User: The target is a DUF2794 domain-containing protein from Pseudomonadota: MSLSEDTDPSEQRAAARPAASNAQLSRVTFNRLELHRILNLYGRMVAEGEWRDYAIDFLRDRAVFSVFRRASEVPIYRIEKDPRLARKQGMYSVISATGLILRRGHELERVLLVIDRKLAVV

The starting nanobody, numbered sequentially along its chain, is: EVQLVESGGGLVQPGGSLRLSCAASGFTIDDYIMSWVRQAPGKGLEWIGRIFLDGTTKYNPSLKSLVTISRDNSKNTLYLQMNSLRAEDTATYYCARHAIVNLGMDYWGQGTTVTVSS

The predicted pose of the binder on its target:
Amino acid sequence: MSLSEDTDPSEQRAAARPAASNAQLSRVTFNRLELHRILNLYGRMVAEGEWRDYAIDFLRDRAVFSVFRRASEVPIYRIEKDPRLARKQGMYSVISATGLILRRGHELERVLLVIDRKLAVV
Amino acid sequence: EVQLVESGGGLVQPGGSLRLSCAASGFTIDDYIMSWVRQAPGKGLEWIGRIFLDGTTKYNPSLKSLVTISRDNSKNTLYLQMNSLRAEDTATYYCARHAIVNLGMDYWGQGTTVTVSS
Repeated sequence: MSLSEDTDPSEQRAAARPAASNAQLSRVTFNRLELHRILNLYGRMVAEGEWRDYAIDFLRDRAVFSVFRRASEVPIYRIEKDPRLARKQGMYSVISATGLILRRGHELERVLLVIDRKLAVV
Repeated sequence: EVQLVESGGGLVQPGGSLRLSCAASGFTIDDYIMSWVRQAPGKGLEWIGRIFLDGTTKYNPSLKSLVTISRDNSKNTLYLQMNSLRAEDTATYYCARHAIVNLGMDYWGQGTTVTVSS
């Protein structure tokens, strides 16, 4: 893989997606343990050739991790954290490219099993 | 303040080996995807490889047999082991940190120079 795959951060930083933790706009974020879980899965899937790129959006009502087969395409999966659902069916979900909720639940690692084939085999 | 400081460069004979270090400060190294990149004199940047949060690595296919990326989380330090060095491996070697929100590289070290001379 060439450096062209690692897009210039300044170009992406000028995009419409503002930085997380803006105190003026309360935003939902992934905490350290959530990021480790998601990015470890991402790293395994990239190493296996299944995934190419990702983006994280910290929104007012949820945090969204989007994964792509190719840059500038519709995400093949979204992993969402929505705290409003924490006392209902669970705040974590995995959503397909078509918008279908593949799994929702209270525990991130269990929800991620719907797409983590190595953990699902065990 | 985020800082990355490479070291371990120098003169090495063809066929030799060298281990470069990248000391990180201002952040915890296993919280980020990290990369090694090099630039030969008069040439563009060439990505060497990256290490993910759990230690999984991915390499530039043309360099995979020659390099190994590792880290020591207790020292907050990234390493690049290079073997069977050739004159064409003469370059300035950089470590870089990837942003959290995408694969953009937001911080780079000053680089350490490796010269492979017969």

All structures and binding effects here are a prediction model's best guesses, not measurements.

Binder L53, in CDR2, rests against target H36 and L39. True or false: the L53H variant would outperform the starting design.

Reply: False, it is predicted to underperform badly, with no reliable binding pose. This patch of target helix probably favors leucine's shape and nonpolar surface over a polar ring.

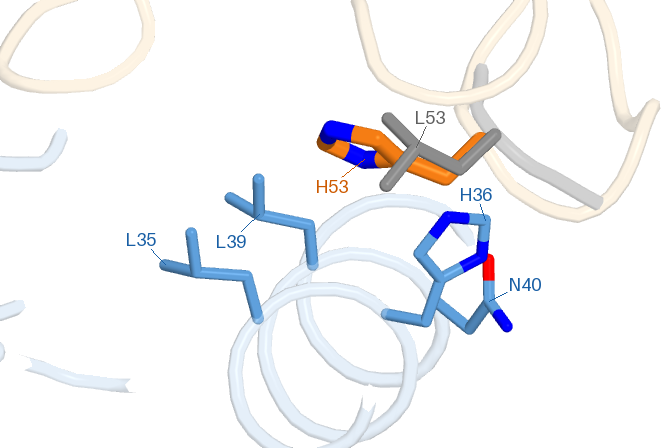
L53H overlaid on the earlier pose, with the old side chain gray, the new one orange, and target L35, H36, L39 and N40 blue. Throughout, dashed lines are the polar contacts of just the one model drawn; the text counts only contacts that most of the models share.

User: Binder L103, in CDR3, lies against target Y42 and Y54. Might L103Y be expected to bind more poorly?

Reply: Yes, far poorer binding is expected, and no convincing complex forms. Tyrosine may be too bulky and rigid to fit beside the two target rings.

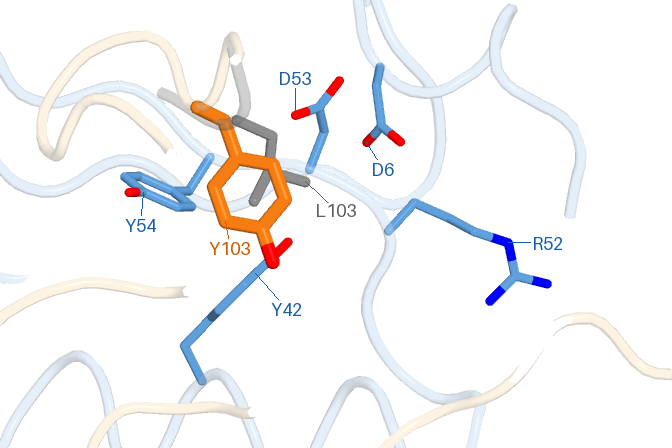
L103Y overlaid on the earlier pose, near target Y42, D53 and Y54.

User: Binder G104, in CDR3, only grazes target Q12. How would G104R change the interaction?

Reply: It is predicted to strengthen it, so G104R is carried forward. The arginine has no lasting target partner, which leaves the gain unexplained by contacts.

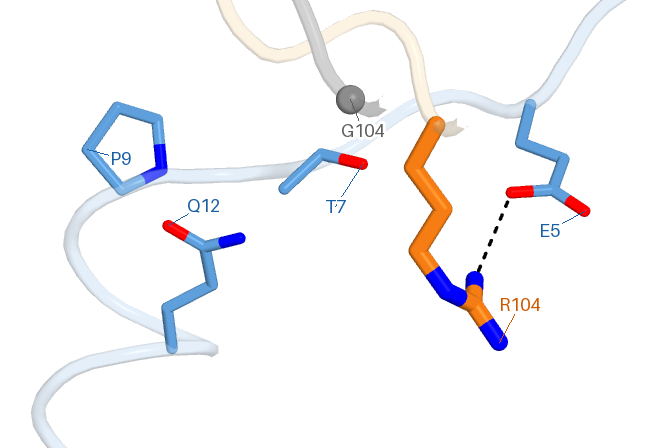
G104R with target E5, T7, P9 and Q12.

User: Binder I33, in CDR1, leans on target Y42. True or false: adding I33E would outperform the best design so far.

Reply: False, predicted binding is much weaker. The variant has no dependable pose, plausibly because a charged carboxylate is costly to bury against an aromatic ring.

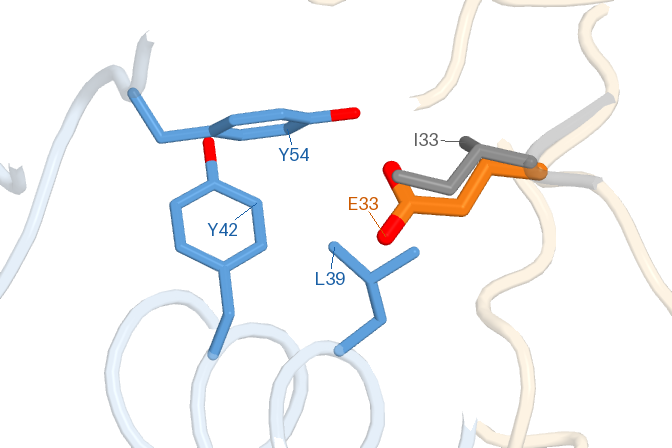
I33E overlaid on the earlier pose, near target L39, Y42 and Y54.

User: In the best design so far, binder L103 touches target Y42, D53 and Y54. Might L103M bind more poorly?

Reply: Yes, poorer binding is expected. Methionine reaches the same target residues, but the binder shifts position. A flexible, unbranched chain may fill this space less snugly than leucine.

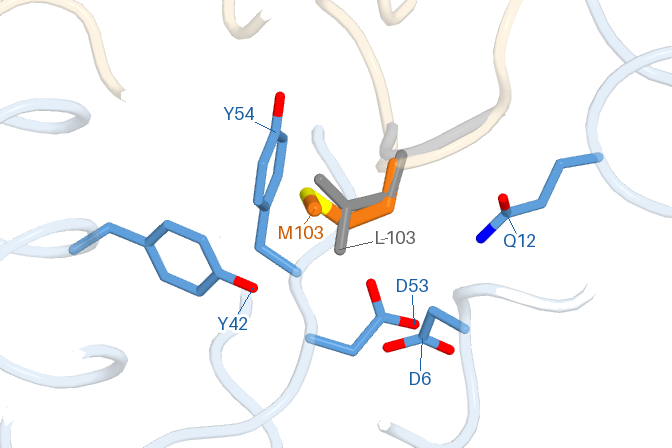
L103M near target Y42, D53 and Y54, with the old binder overlaid on the new pose.

User: How would L53V, at the binder's contact with target H36 and L39, change the interaction?

Reply: It would weaken it greatly in the prediction, leaving no clear pose. Valine is nonpolar but shorter and branched nearer the backbone, so hydrophobicity without leucine's reach seems insufficient.

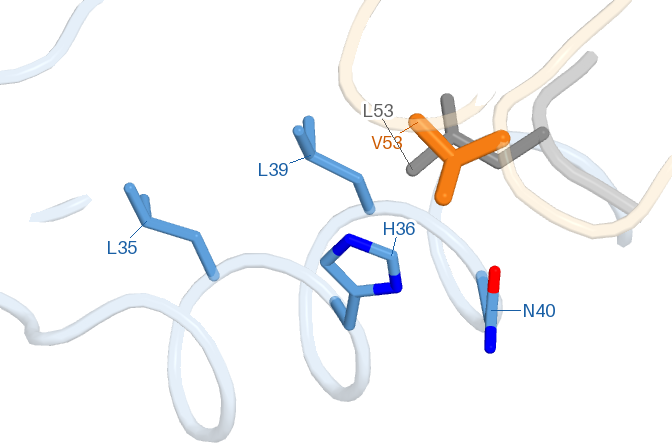
L53V with target L35, H36, L39 and N40.

User: Binder M105, in CDR3, just brushes target T7. True or false: M105R would outperform the best design so far.

Reply: False, it is predicted to fall far behind, and its placement is uncertain. Losing so faint a contact hardly explains that. Methionine may instead support the loop's own structure in a way a charged residue cannot.

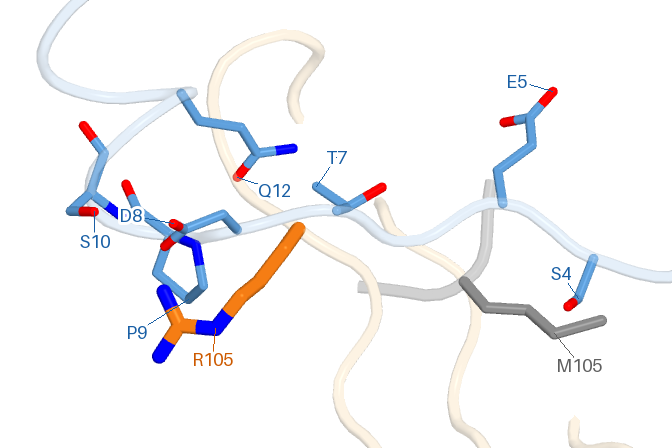
M105R overlaid on the earlier pose, near target E5, T7, D8 and P9.

User: Binder N102, in CDR3, has a backbone hydrogen bond with target Y54. Might N102P bind more poorly?

Reply: Yes, much poorer binding is expected, with no trustworthy pose. Proline cannot donate a hydrogen bond and restricts the backbone, either of which could spoil the loop's fit along the target strand.

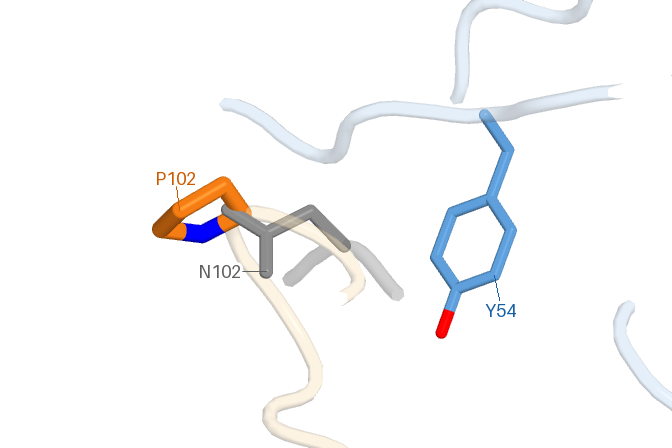
N102P overlaid on the earlier pose, near target Y54.

User: How would L103F change the interaction, given that the binder's leucine sits against target Y42, D53 and Y54?

Reply: It is predicted to weaken it sharply, and no well-defined complex emerges. Phenylalanine lacks tyrosine's hydroxyl yet also fares badly, suggesting that the ring itself is the difficulty.

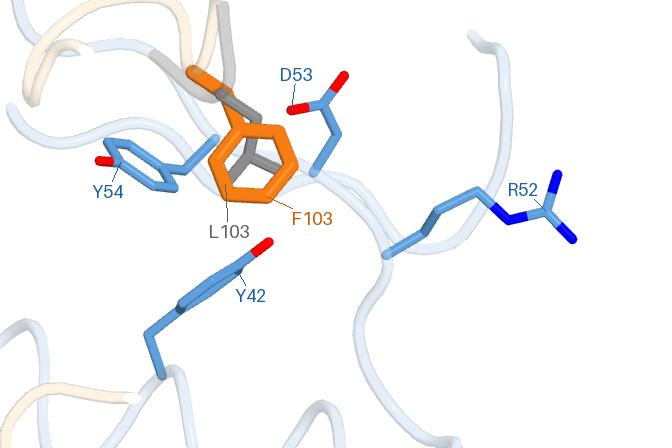
L103F overlaid on the earlier pose, near target Y42, R52, D53 and Y54.

User: True or false: L103H, replacing that same leucine beside target Y42, D53 and Y54, would outperform the best design so far.

Reply: False, computed binding is far weaker, again without a credible pose. A smaller, more polar ring seems no better suited to a site that apparently prefers an aliphatic chain.

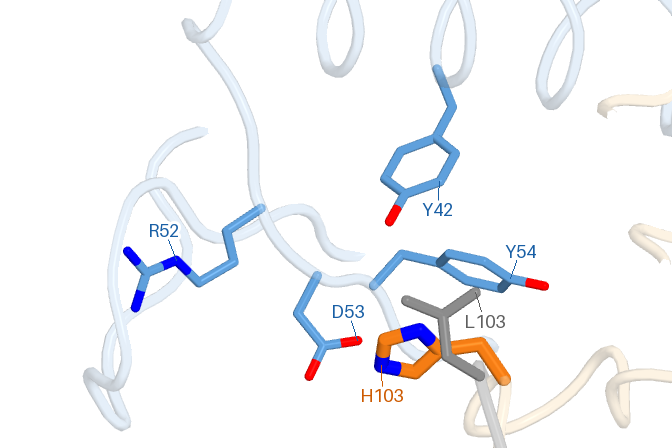
L103H overlaid on the earlier pose, near target Y42, R52, D53 and Y54.

User: Binder T56, in CDR2, makes only glancing contact with target A47. Might T56I be expected to bind more poorly?

Reply: No; it is predicted to bind better. The new isoleucine settles against target R44, probably using its larger nonpolar surface to cover the hydrocarbon part of the arginine. T56I joins G104R in the best design so far.

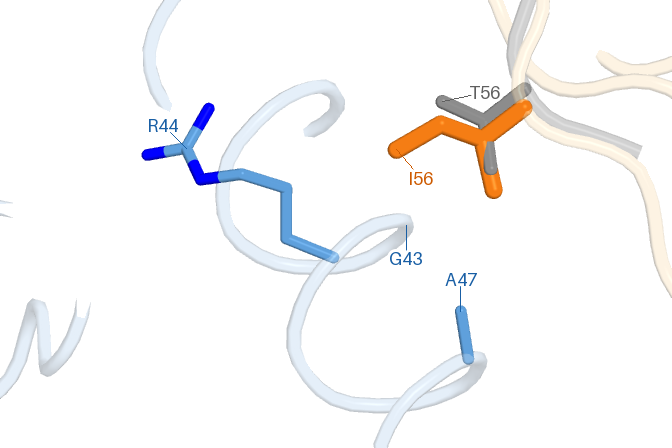
T56I with target G43, R44 and A47.

User: How would L53T change the interaction where the binder's leucine meets target H36 and L39?

Reply: A large weakening is predicted, and the binder cannot be placed with confidence. Threonine is short like valine and polar as well. Together with histidine, these substitutions suggest that the site needs both leucine's shape and its hydrophobicity.

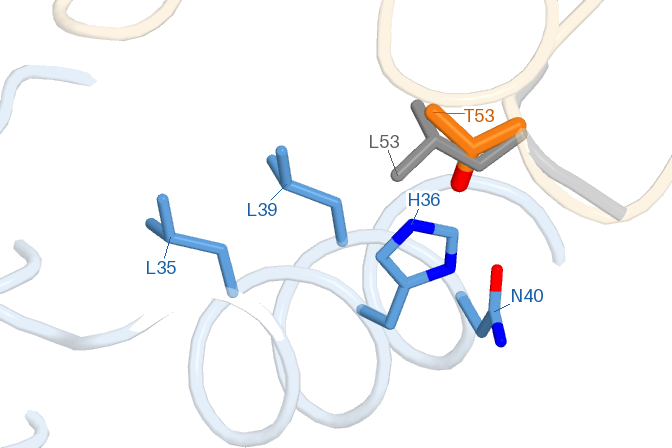
L53T overlaid on the earlier pose, near target L35, H36, L39 and N40.

User: Binder V101, in CDR3, shares a backbone-to-backbone hydrogen bond with target I56 and nestles against target I56 and F58. True or false: V101T would outperform the best design so far.

Reply: True, it is predicted to outperform it. Threonine keeps the hydrogen bond and the same packing partners while the pose shifts. Its valine-like shape probably preserves the fit, though the contacts do not explain the gain. V101T is kept alongside T56I+G104R.

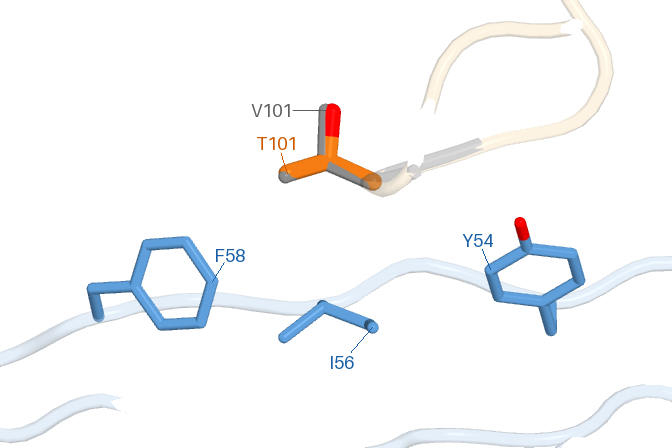
V101T with target Y54, I56 and F58.

User: Binder A99, in CDR3, forms a backbone hydrogen bond with target Y54. Might A99Y bind more poorly?

Reply: Yes, far poorer binding is expected. The hydrogen bond disappears, and the tyrosine meets target P18 in an altered pose. Binder I33 also trades target Y42 for Y54. The large ring probably cannot fit where alanine does and displaces the binder.

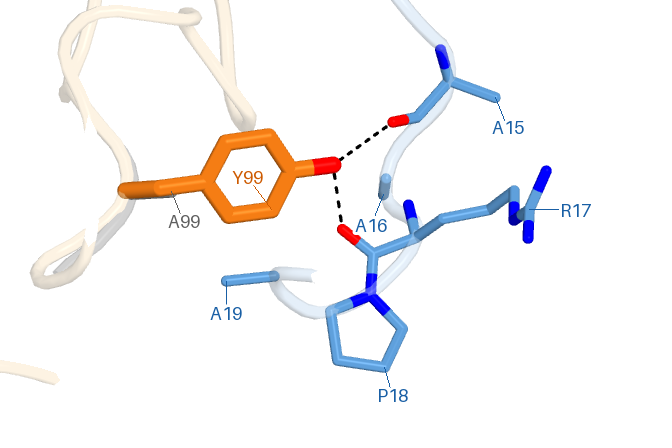
A99Y near target A16, R17, P18 and A19, with the old binder overlaid on the new pose.

User: Binder D31, in CDR1, lies against target R32, forms a salt bridge with it, and hydrogen-bonds to target H36. How would D31N change the interaction?

Reply: It is predicted to weaken it greatly. Asparagine retains the packing and the hydrogen bond but loses the salt bridge. The pose also moves, bringing binder I56 against target G43. Since the two side chains are so alike in size, the missing negative charge is the likely cause.

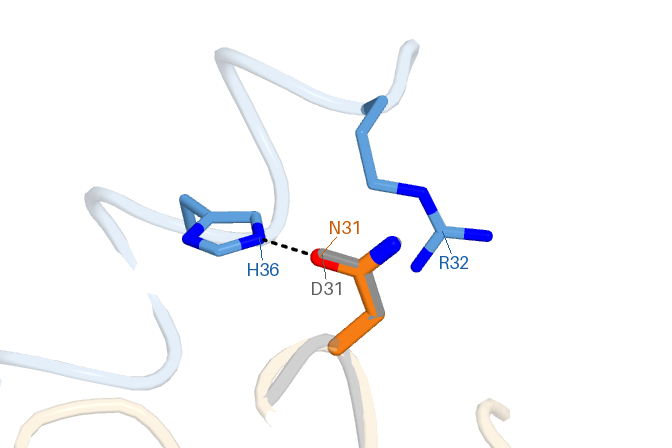
D31N near target R32 and H36, with the old binder overlaid on the new pose.

User: Binder I100, in CDR3, contacts target L35 and has a backbone hydrogen bond with target Y54. True or false: I100F would outperform the best design so far.

Reply: False, it is expected to underperform by a wide margin, and no reliable pose is found. Phenylalanine may crowd the space between the target's helix and strand.

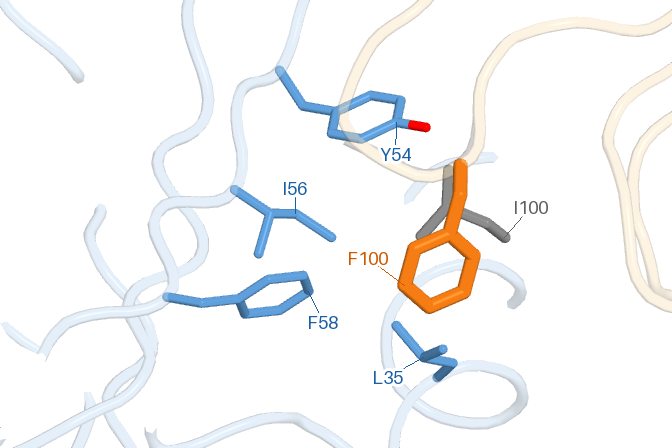
I100F overlaid on the earlier pose, near target L35, Y54, I56 and F58.

User: Binder D54, in CDR2, sits against target N40 and has a backbone hydrogen bond with it. Might D54T bind more poorly?

Reply: Yes, much poorer binding is expected. Threonine still touches target N40, but the hydrogen bond is gone, the binder shifts, and binder I33 loses contact with target Y42. Aspartate may support a CDR2 turn that a beta-branched residue distorts.

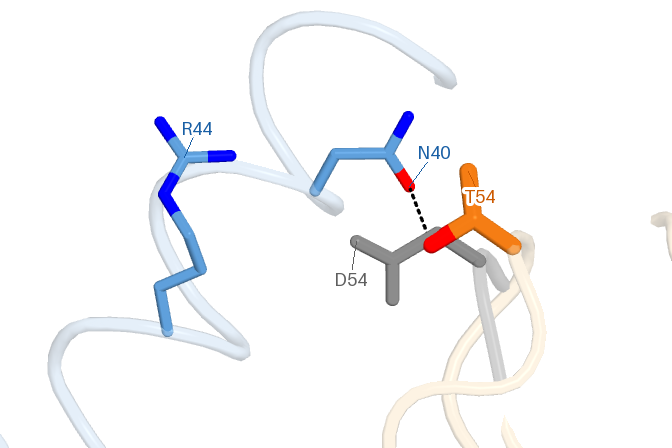
D54T with target N40 and R44.

User: Which design is best overall?

Reply: T56I+V101T+G104R has a confidently modelled interface and is predicted to bind far better than the start. Its sequence is: EVQLVESGGGLVQPGGSLRLSCAASGFTIDDYIMSWVRQAPGKGLEWIGRIFLDGITKYNPSLKSLVTISRDNSKNTLYLQMNSLRAEDTATYYCARHAITNLRMDYWGQGTTVTVSS

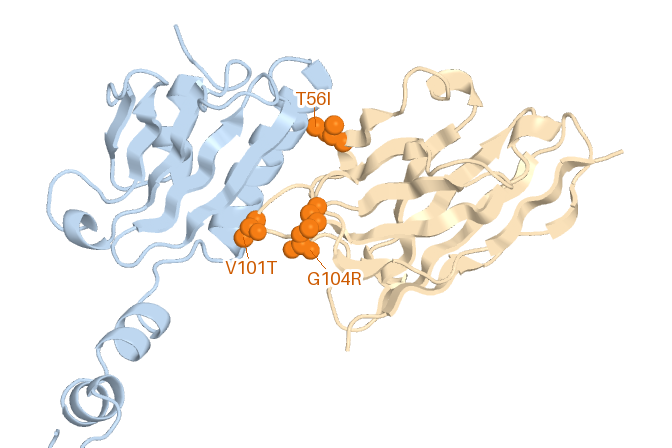
The whole final complex, with the target pale blue, the binder pale orange and the side chains of T56I+V101T+G104R as orange spheres.

User: What does this target want from a binder?

Reply: Along the target helix, the predictions favor a negative charge at binder position 31 facing target R32, leucine at 53 against target H36 and L39, and aspartate at 54 beside target N40. They also favor nonpolar isoleucines at binder positions 33 and 56, against target Y42 and R44 respectively. Binder F52 and K58 touch this helix too, but no variant tests them.

Along the target strand, binder residues 99 to 102 make backbone hydrogen bonds with target Y54 and I56. Here the predictions favor a binder with small A99, aliphatic I100 and L103, compact T101, and N102. Arginine is preferred to glycine at binder position 104, despite having no steady target contact.

In the binder, the predictions argue against aromatic rings at 99, 100 and 103, shorter or polar residues at 53, proline at 102, threonine at 54, glutamate at 33, arginine at 105 and loss of the charge at 31. Methionine at 103 carries a smaller predicted cost, but leucine remains preferred.